# A nanobody against a bacterial DUF4143 domain

The surface this nanobody covers on its target, a bacterial DUF4143 domain-containing protein, is made of a short helix near the C-terminus, several strands and the loops adjoining them. It mixes hydrophobic side chains with histidines, glutamines and charged groups. All structures and binding effects described here are computational predictions, with no experimental measurement behind them.

Target sequence: MGHGILKALQPHLKPGASWEDFCLAQILSICGNRDAYFWGTHSGAELDLLLSHNGRRLGVEFKFTDRPATTKSMRVVQQDLMLDHLYVVHPGEHTFALDTAITAVTLQQLTAILLATN

Starting nanobody: QVQLVESGGGLVQAGGSLKVSCAASGRTFSIVAMAWFRQAPGKEREFVSGIIFPDATYYADSVKGRFTISRDNTKNTVSLQMDSLKPEDTAVYYCAAAVELSGTDFSESEFAYWGQGTQVTVSS

The two are predicted to dock like this:
């Protein structure tokens, strides 16, 4: 009942977009935008991108820090959307685990993951 | 903080199949990738196959189409199914785990944790 509202992403991306918009465009160029959504709850839990890719429910968050950490919102989102994995994209140089099934990733590593054969 | 134990090695005839497995224990939530490397006598250790969690798979050209890597999340186990085995596949197979990746390749320097290896011998 208060789990969230699924919102389709806006289909346009413009020149001069933010770092987050650039990352989103790269991800959607690989996955397509047909099954890509923003999600949020009235209590303020949000997910920047929910997508289906190769039969997996994946969440993507964008954090403009090289020291991302897990948040309560991420754990709520992970459970409520039954994510197979949550990626936290950051501008730092390394990919590492934040928690079970939550990974801090570089954009380059995430694109390589999405292009891999299952 | 992570321990890796390989199993499933053995002797098999050319053209046969074998499955090796790697069980991870300890701080397994920190693992972002696991891989198989192999070392034949007198040769340098080489990449065979890897998986970036949860399921992005990669293969060396020499094994592509013959080997299949898979992961069992509930058991923290990664397995390598090896089909159409050839004598040149004879080696000690090592399981390795990475807790931090700085690139997108599977260089040995990315992997902080290693098992002790399991022998695979393919007779002609």
């Amino acid at each position: 009942m208060g789990h969230g509202i699924l919102k389709a992403l806006q289909p346009h991306l413009k020149p001069g977009a933010s770092w987050e918009d650039f990352c989103l465009a790269q991800i959607l160029s690989i996955c397509g935008n047909r099954d890509a959504y923003f999600w949020g709850t009235h209590s303020g839990a949000e997910l920047d991108l929910l997508l289906s890719h190769n039969g997996r429910r994946l969440g993507v968050e964008f954090k403009f820090t090289d020291r991302p950490a897990t948040t309560k919102s991420m754990r709520v989102v992970q459970q409520d959307l039954m994510l197979d994995h949550l990626y936290v994209v950051h501008p730092g140089e390394h990919t590492f685990a934040l928690d079970t099934a939550i990974t801090a990733v570089t954009l380059q590593q995430l694109t390589a993951i999405l292009l891999a054969t299952n | 903080q992570v321990q890796l134990v390989e199993s499933g090695g053995g002797l098999v005839q050319a053209g046969g199949s074998l499955k090796v497995s790697c069980a991870a224990s300890g701080r397994t939530f920190s693992i972002v990738a696991m891989a198989w490397f192999r070392q034949a006598p007198g040769k340098e250790r080489e990449f065979v196959s890897g998986i970036i969690f949860p399921d992005a798979t990669y293969y060396a050209d020499s094994v592509k189409g013959r080997f299949t890597i898979s992961r069992d999340n509930t058991k923290n186990t990664v397995s390598l199914q090896m089909d159409s085995l050839k004598p040149e596949d004879t080696a000690v197979y090592y399981c390795a785990a990475a807790v931090e990746l700085s690139g997108t390749d599977f260089s040995e320097s990315e992997f902080a944790y290693w098992g002790q290896g399991t022998q695979v011998t393919v007779s002609s």

Residues are numbered sequentially along each chain, without an antibody numbering scheme.

At the start, the binder's CDR1 lies against target F96, A97 and D99. CDR2 stretches from target R56 and H85 to I113 and the chain's tail. CDR3 meets target H94 and T95 in a loop, and Q108, Q109 and A112 on the helix. Every edit is made to the binder, on the best design so far.

## CDR1 and CDR3 along the target's T95 and A97

Q: How should S30->K/L101->F be ranked against the starting design?

A: Far below it in predicted binding. Binder S30 in CDR1 only grazes target A97, while L101 in CDR3 rests against target T95 and shares a backbone-to-backbone hydrogen bond with it. After the edits, the complex cannot be modelled with confidence. A rigid aromatic ring might disturb that backbone pairing, but the new lysine could also be responsible. Neither edit is kept.

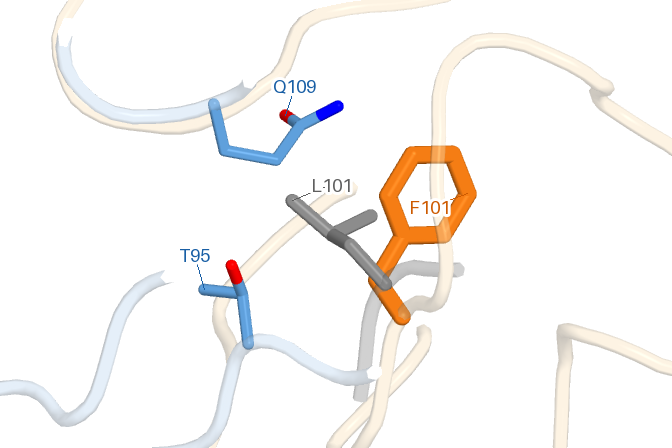
L101->F near target T95 and Q109, with the old side chain gray, the new one orange and target residues blue, as in all the close-ups. Here and below, any dashes link polar atoms that lie close in one sampled model; some don't hold up in repeat predictions, and the text doesn't count them.

## CDR2 beside the target's R56 and H85

Q: Where does D55->L land relative to the starting design?

A: On par, by prediction. Binder D55 forms a salt bridge with target R56, and leucine replaces that charge pairing with nonpolar contact against the same arginine. Arginine has a hydrocarbon stem as well as a charged tip, so the two interactions may be of similar value here. D55 stays.

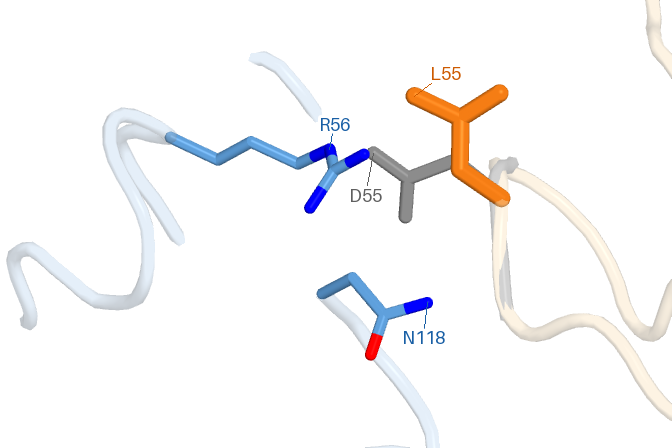
D55->L with target R56 and N118.

Q: Could P54->Y give the binder a tighter hold on the target?

A: No, the predicted hold stays similar. Binder P54 sits against target H85, whereas tyrosine only brushes H85 and R56. Its neighbor, binder F53, gains contact with target Y87, T103 and I113. Meanwhile, binder Y58 loses its hydrogen bond to the backbone of target A112, and binder T104 draws away from target Q109 and A112. The gains and losses appear to cancel, and proline is retained.

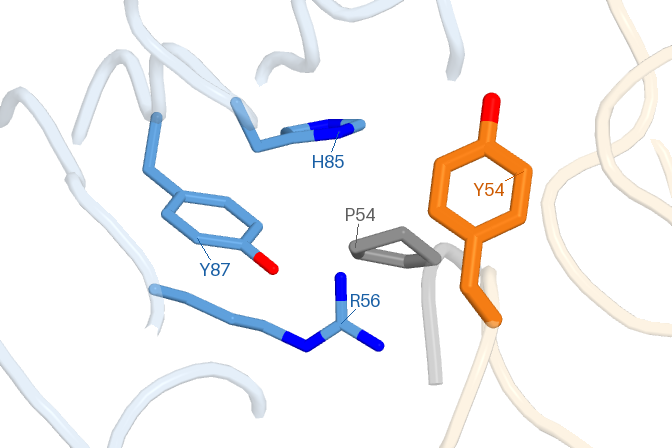
P54->Y with target R56, H85 and Y87.

## CDR2 and CDR3 across the H94 loop and the helix

Q: How should F53->L/E100->Q be ranked against the starting design?

A: Above it in predicted binding. At binder position 53, leucine touches target H85 and Y87 as lightly as phenylalanine does. In CDR3, glutamine keeps the glutamate's contact with target H94 but gives up its hydrogen bond. Binder S102 now hydrogen-bonds to H94, and the backbone of binder G103 bonds to target Q109.

Removing the charge may let CDR3 settle differently, though the benefit cannot be assigned to either edit alone. Both are carried forward in what is now the best design so far.

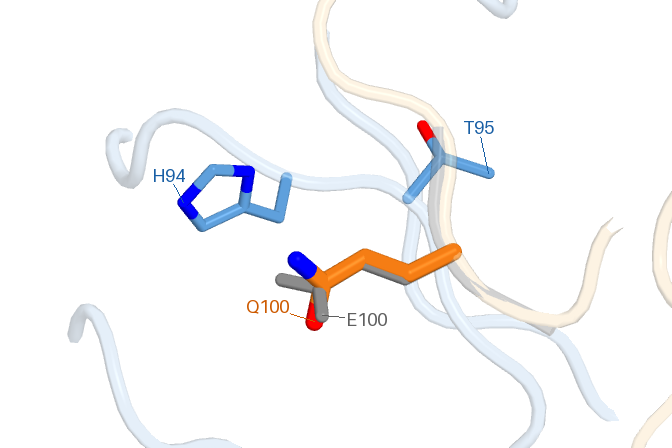
E100->Q with target H94 and T95.

Q: Where does S102->P land relative to the best design so far?

A: Far below it, with no reliable bound arrangement predicted. Binder S102 supplies the newly gained hydrogen bond to target H94. Proline has no hydroxyl or backbone NH to offer, and its ring restricts the chain right beside the pairing between binder L101 and target T95. Either the lost bonding or the stiffness could account for the drop. Serine stays.

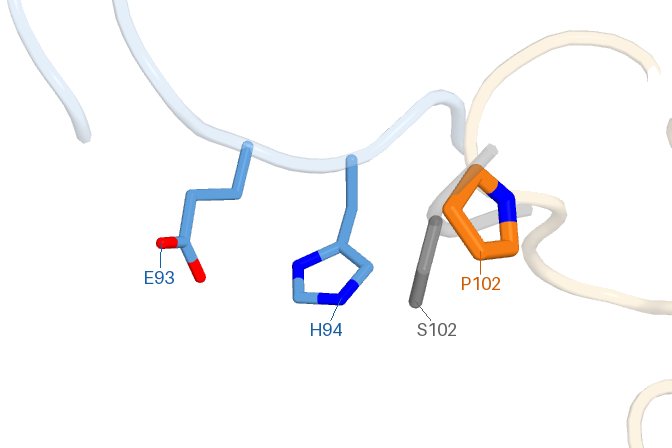
S102->P with target E93 and H94.

Q: Could A56->M give the binder a tighter hold?

A: No, a much looser hold is predicted. The methyl group of binder A56 in CDR2 lies against target I113 on the helix. Methionine might seem a natural partner for isoleucine, yet this design yields no trustworthy complex, leaving no contacts to explain the result. Added hydrophobic length is apparently not enough here, and the edit is dropped.

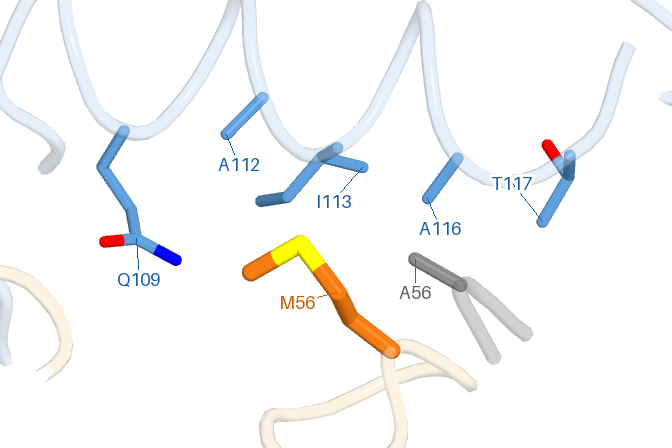
A56->M with target Q109, A112, I113, A116 and T117.

Q: How should A56->T/S102->N be ranked against the best design so far?

A: Far below it in predicted binding. Threonine puts a branched, polar group where binder A56 meets target I113. Asparagine replaces the short hydroxyl side chain of binder S102, which bonds to target H94, with a longer amide. Either could spoil a close fit, but the binder's placement becomes too uncertain to say which. Neither is kept.

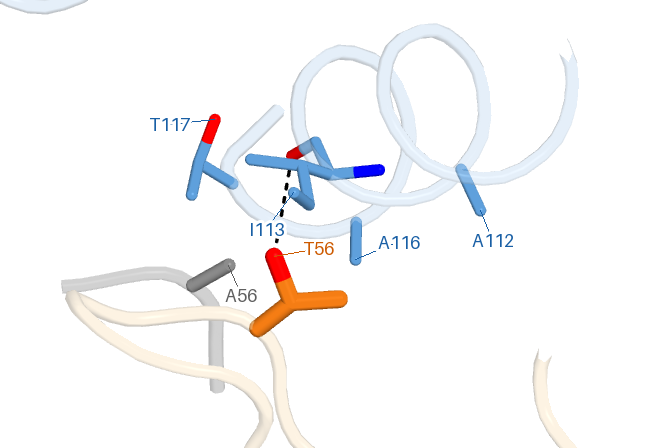
A56->T with target A112, I113, A116 and T117.

Q: Where does G103->L land relative to the best design so far?

A: On par in the prediction. Binder G103 bonds to target Q109 through its backbone, and leucine preserves that bond while adding no contact of its own. The new side chain probably points away from the target, where it neither helps nor hinders. Glycine remains.

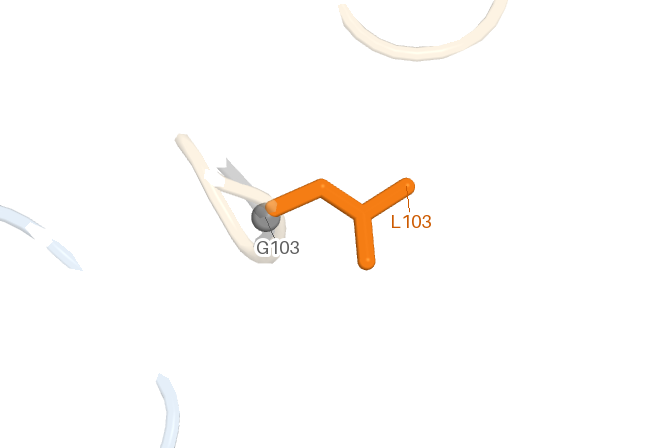
G103->L, with no target residue close enough to be drawn.

Q: Could F29->R/L101->V give the binder a tighter hold?

A: No, the modelled hold is looser. Binder F29, which at this stage only skims target A97 and T100, becomes an arginine that forms a salt bridge with target D99. Valine at binder position 101 keeps both the backbone bond and the side-chain contact with target T95.

The losses lie elsewhere. Binder V32 trades target A97 for T95, binder S102 loses its bond to target H94, and binder T104 loses contact with target Q108. These shifts seem to outweigh the salt bridge, though either edit could cause them. Both are discarded.

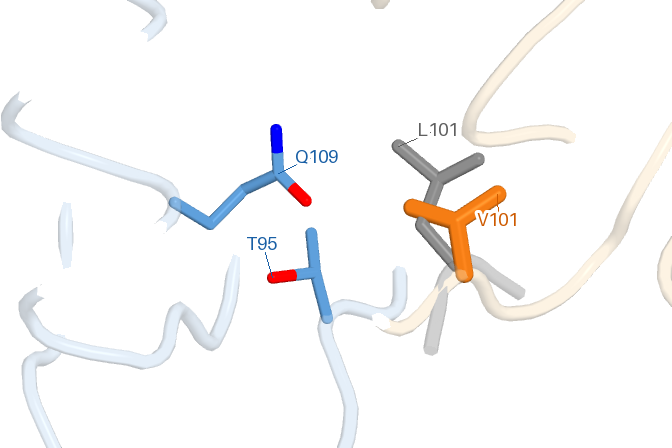
L101->V with target T95 and Q109.

## CDR2 between the target's H53 and I113

Q: How should A56->Y be ranked against the best design so far?

A: Above it in predicted binding. Where binder A56 touches only target I113, tyrosine also lies against target H53 and R56 and hydrogen-bonds to H53. The backbone of binder L53 gains a bond to target Y87, while binder Y58 loses its bond to the backbone of target A112.

A flat ring with a polar tip seems well suited to spanning the space between helix and strands. Methionine's poor showing suggests that this shape and bonding ability matter more than bulk. Y56 is carried forward.

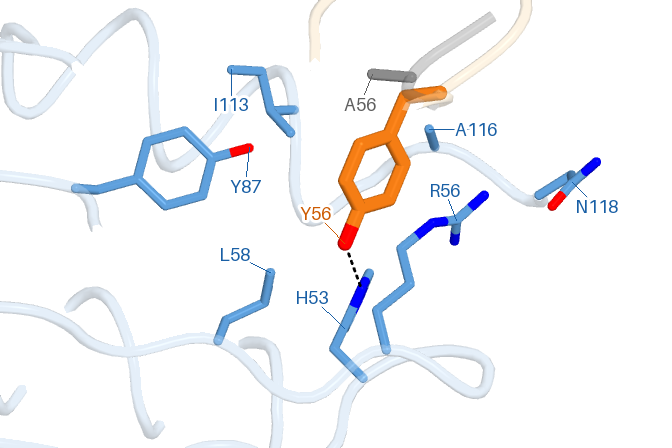
A56->Y with target H53, R56, L58, Y87 and I113.

Q: Where does Y56->R land relative to the best design so far?

A: Far below it, and no dependable complex is predicted. The edit removes the ring with which binder Y56 meets target H53, R56 and I113. Arginine is long and can donate hydrogen bonds, but it is flexible and would bring positive charge close to the target's own R56. Repulsion and the lost ring are both plausible causes. Tyrosine stays.

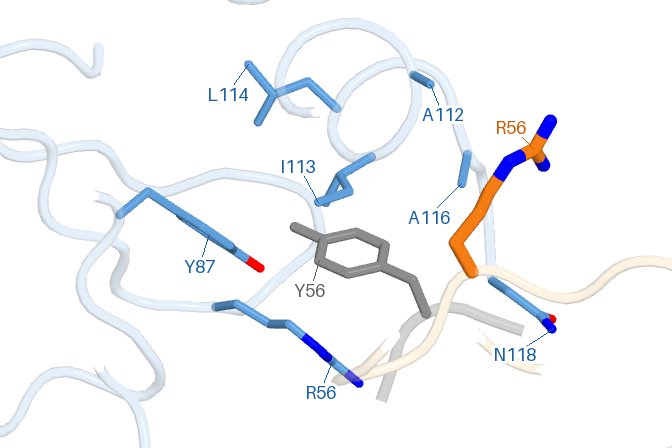
Y56->R with target R56, Y87, I113 and L114.

Q: Could Y56->H give the binder a tighter hold?

A: No, the expected hold is much looser. Histidine at binder position 56 still touches target I113 and makes a hydrogen bond to target Y87, but it loses tyrosine's contacts with target H53 and R56. The smaller ring probably cannot reach across the site, so aromatic character alone seems insufficient. The edit is not kept.

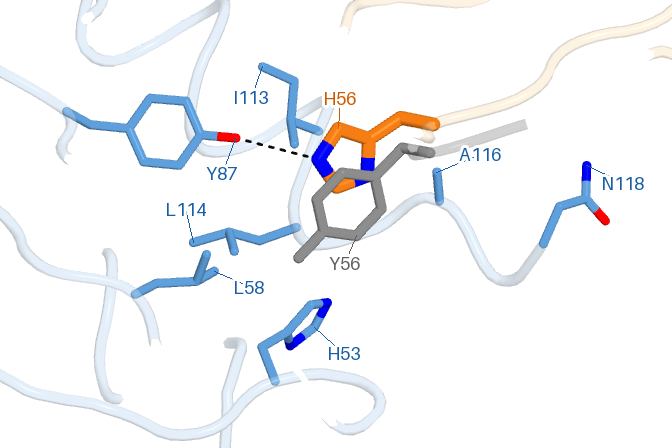
Y56->H with target H53, L58, Y87 and I113.

## The three CDRs around the helix and the F96 strand

Q: How should F29->S/T104->D be ranked against the best design so far?

A: Far below it in predicted binding. Binder F29 now lies against target D99, and binder T104 nestles among target Q108, Q109 and A112. Serine removes most of the former side chain, while aspartate puts a charge against an uncharged patch of helix. No convincing complex emerges, and the two effects cannot be separated. Both edits are dropped.

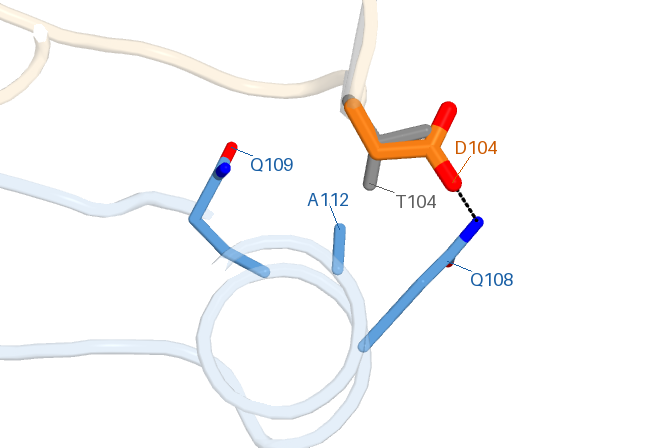
T104->D with target Q108, Q109 and A112.

Q: Where does Y56->H/G103->K land relative to the best design so far?

A: Far below it, with the predicted binding arrangement left uncertain. Histidine again displaces the tyrosine that links target H53, R56 and I113, and lysine replaces a binder glycine that now only grazes target Q109. Since Y56->H alone already causes a large predicted loss, this design says little about lysine. Neither edit is retained.

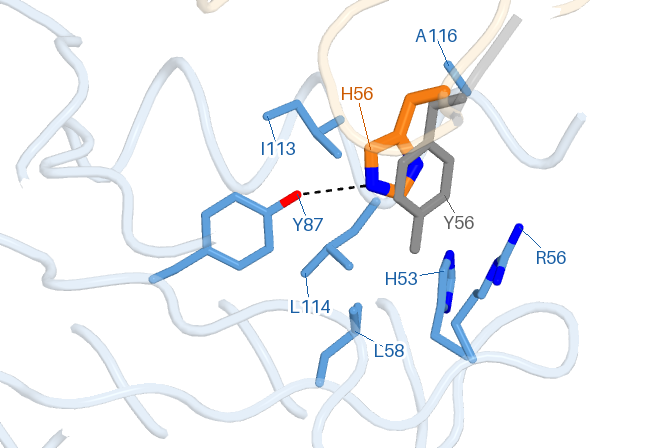
Y56->H with target H53, R56, Y87 and I113.

Q: Could V32->I give the binder a tighter hold?

A: Yes, a tighter hold is predicted. Binder V32 in CDR1 rests against target F96 and A97, and isoleucine keeps both contacts while also reaching target T95. The backbone of binder T57 gains a hydrogen bond to target N118, although binder L101 gives up its side-chain contact with T95. The extra carbon probably fills out this largely nonpolar patch while preserving valine's branched shape. I32 is carried forward.

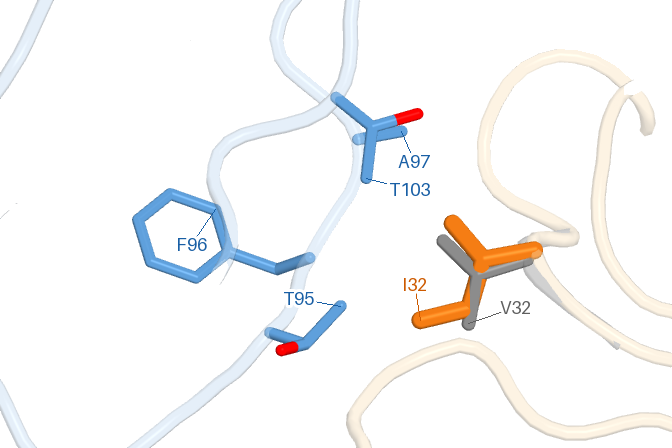
V32->I with target T95, F96, A97 and T103.

Q: How should L101->S be ranked against the best design so far?

A: Far below it in predicted binding, with no credible placement on the target. Binder L101 now engages target T95 through its backbone, a bond serine could also make in principle, so the contacts do not explain the loss. Leucine may help hold CDR3 in shape. That would fit the poorer phenylalanine and valine designs too, although each carries a second edit. Leucine stays.

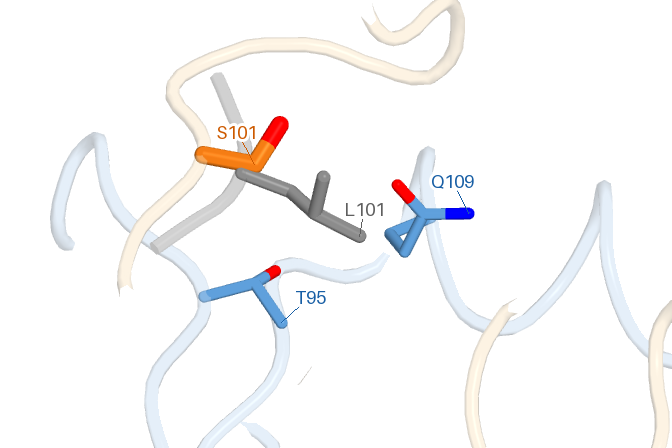
L101->S with target T95 and Q109.

## The resulting nanobody

The best design overall carries V32->I/F53->L/A56->Y/E100->Q. It is predicted to bind far better than the starting nanobody, and its interface is modelled with confidence.

Final sequence: QVQLVESGGGLVQAGGSLKVSCAASGRTFSIIAMAWFRQAPGKEREFVSGIILPDYTYYADSVKGRFTISRDNTKNTVSLQMDSLKPEDTAVYYCAAAVQLSGTDFSESEFAYWGQGTQVTVSS

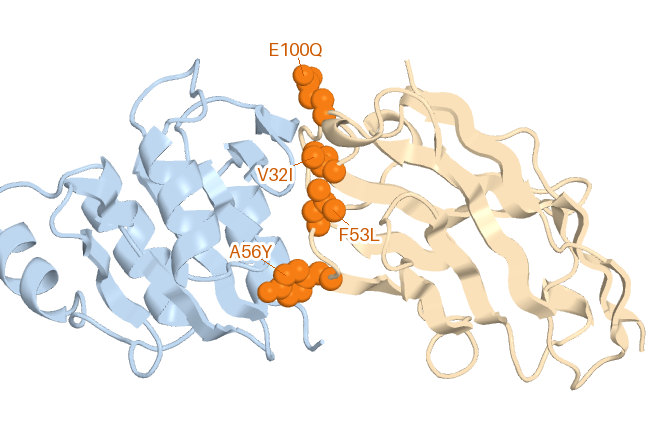
The whole final complex, with the target pale blue, the binder pale orange and the side chains that differ from the start shown as orange spheres.

## What this target wants from a binder

In CDR2, the predictions favor tyrosine at binder position 56, bridging target H53, R56 and I113. Around it, binder I52 meets target I113, L53 and P54 meet H85, T57 bonds to N118, and Y58 covers A116. In CDR1, they favor a branched hydrophobic residue at position 32, with isoleucine preferred to valine against target T95, F96 and A97.

In CDR3, they favor leucine at 101, its backbone paired with target T95, and serine at 102, bonded to target H94. The best design also keeps an uncharged threonine at 104 against the helix. Q100 and L53 are supported only as a pair.

The predictions argue against methionine, arginine or histidine at binder position 56, serine at 101 and proline at 102. Replacing F29 or putting aspartate at 104 calls for caution, though that evidence comes only from paired edits. Tyrosine at 54 and leucine at 55 or 103 are each tolerated without a predicted gain.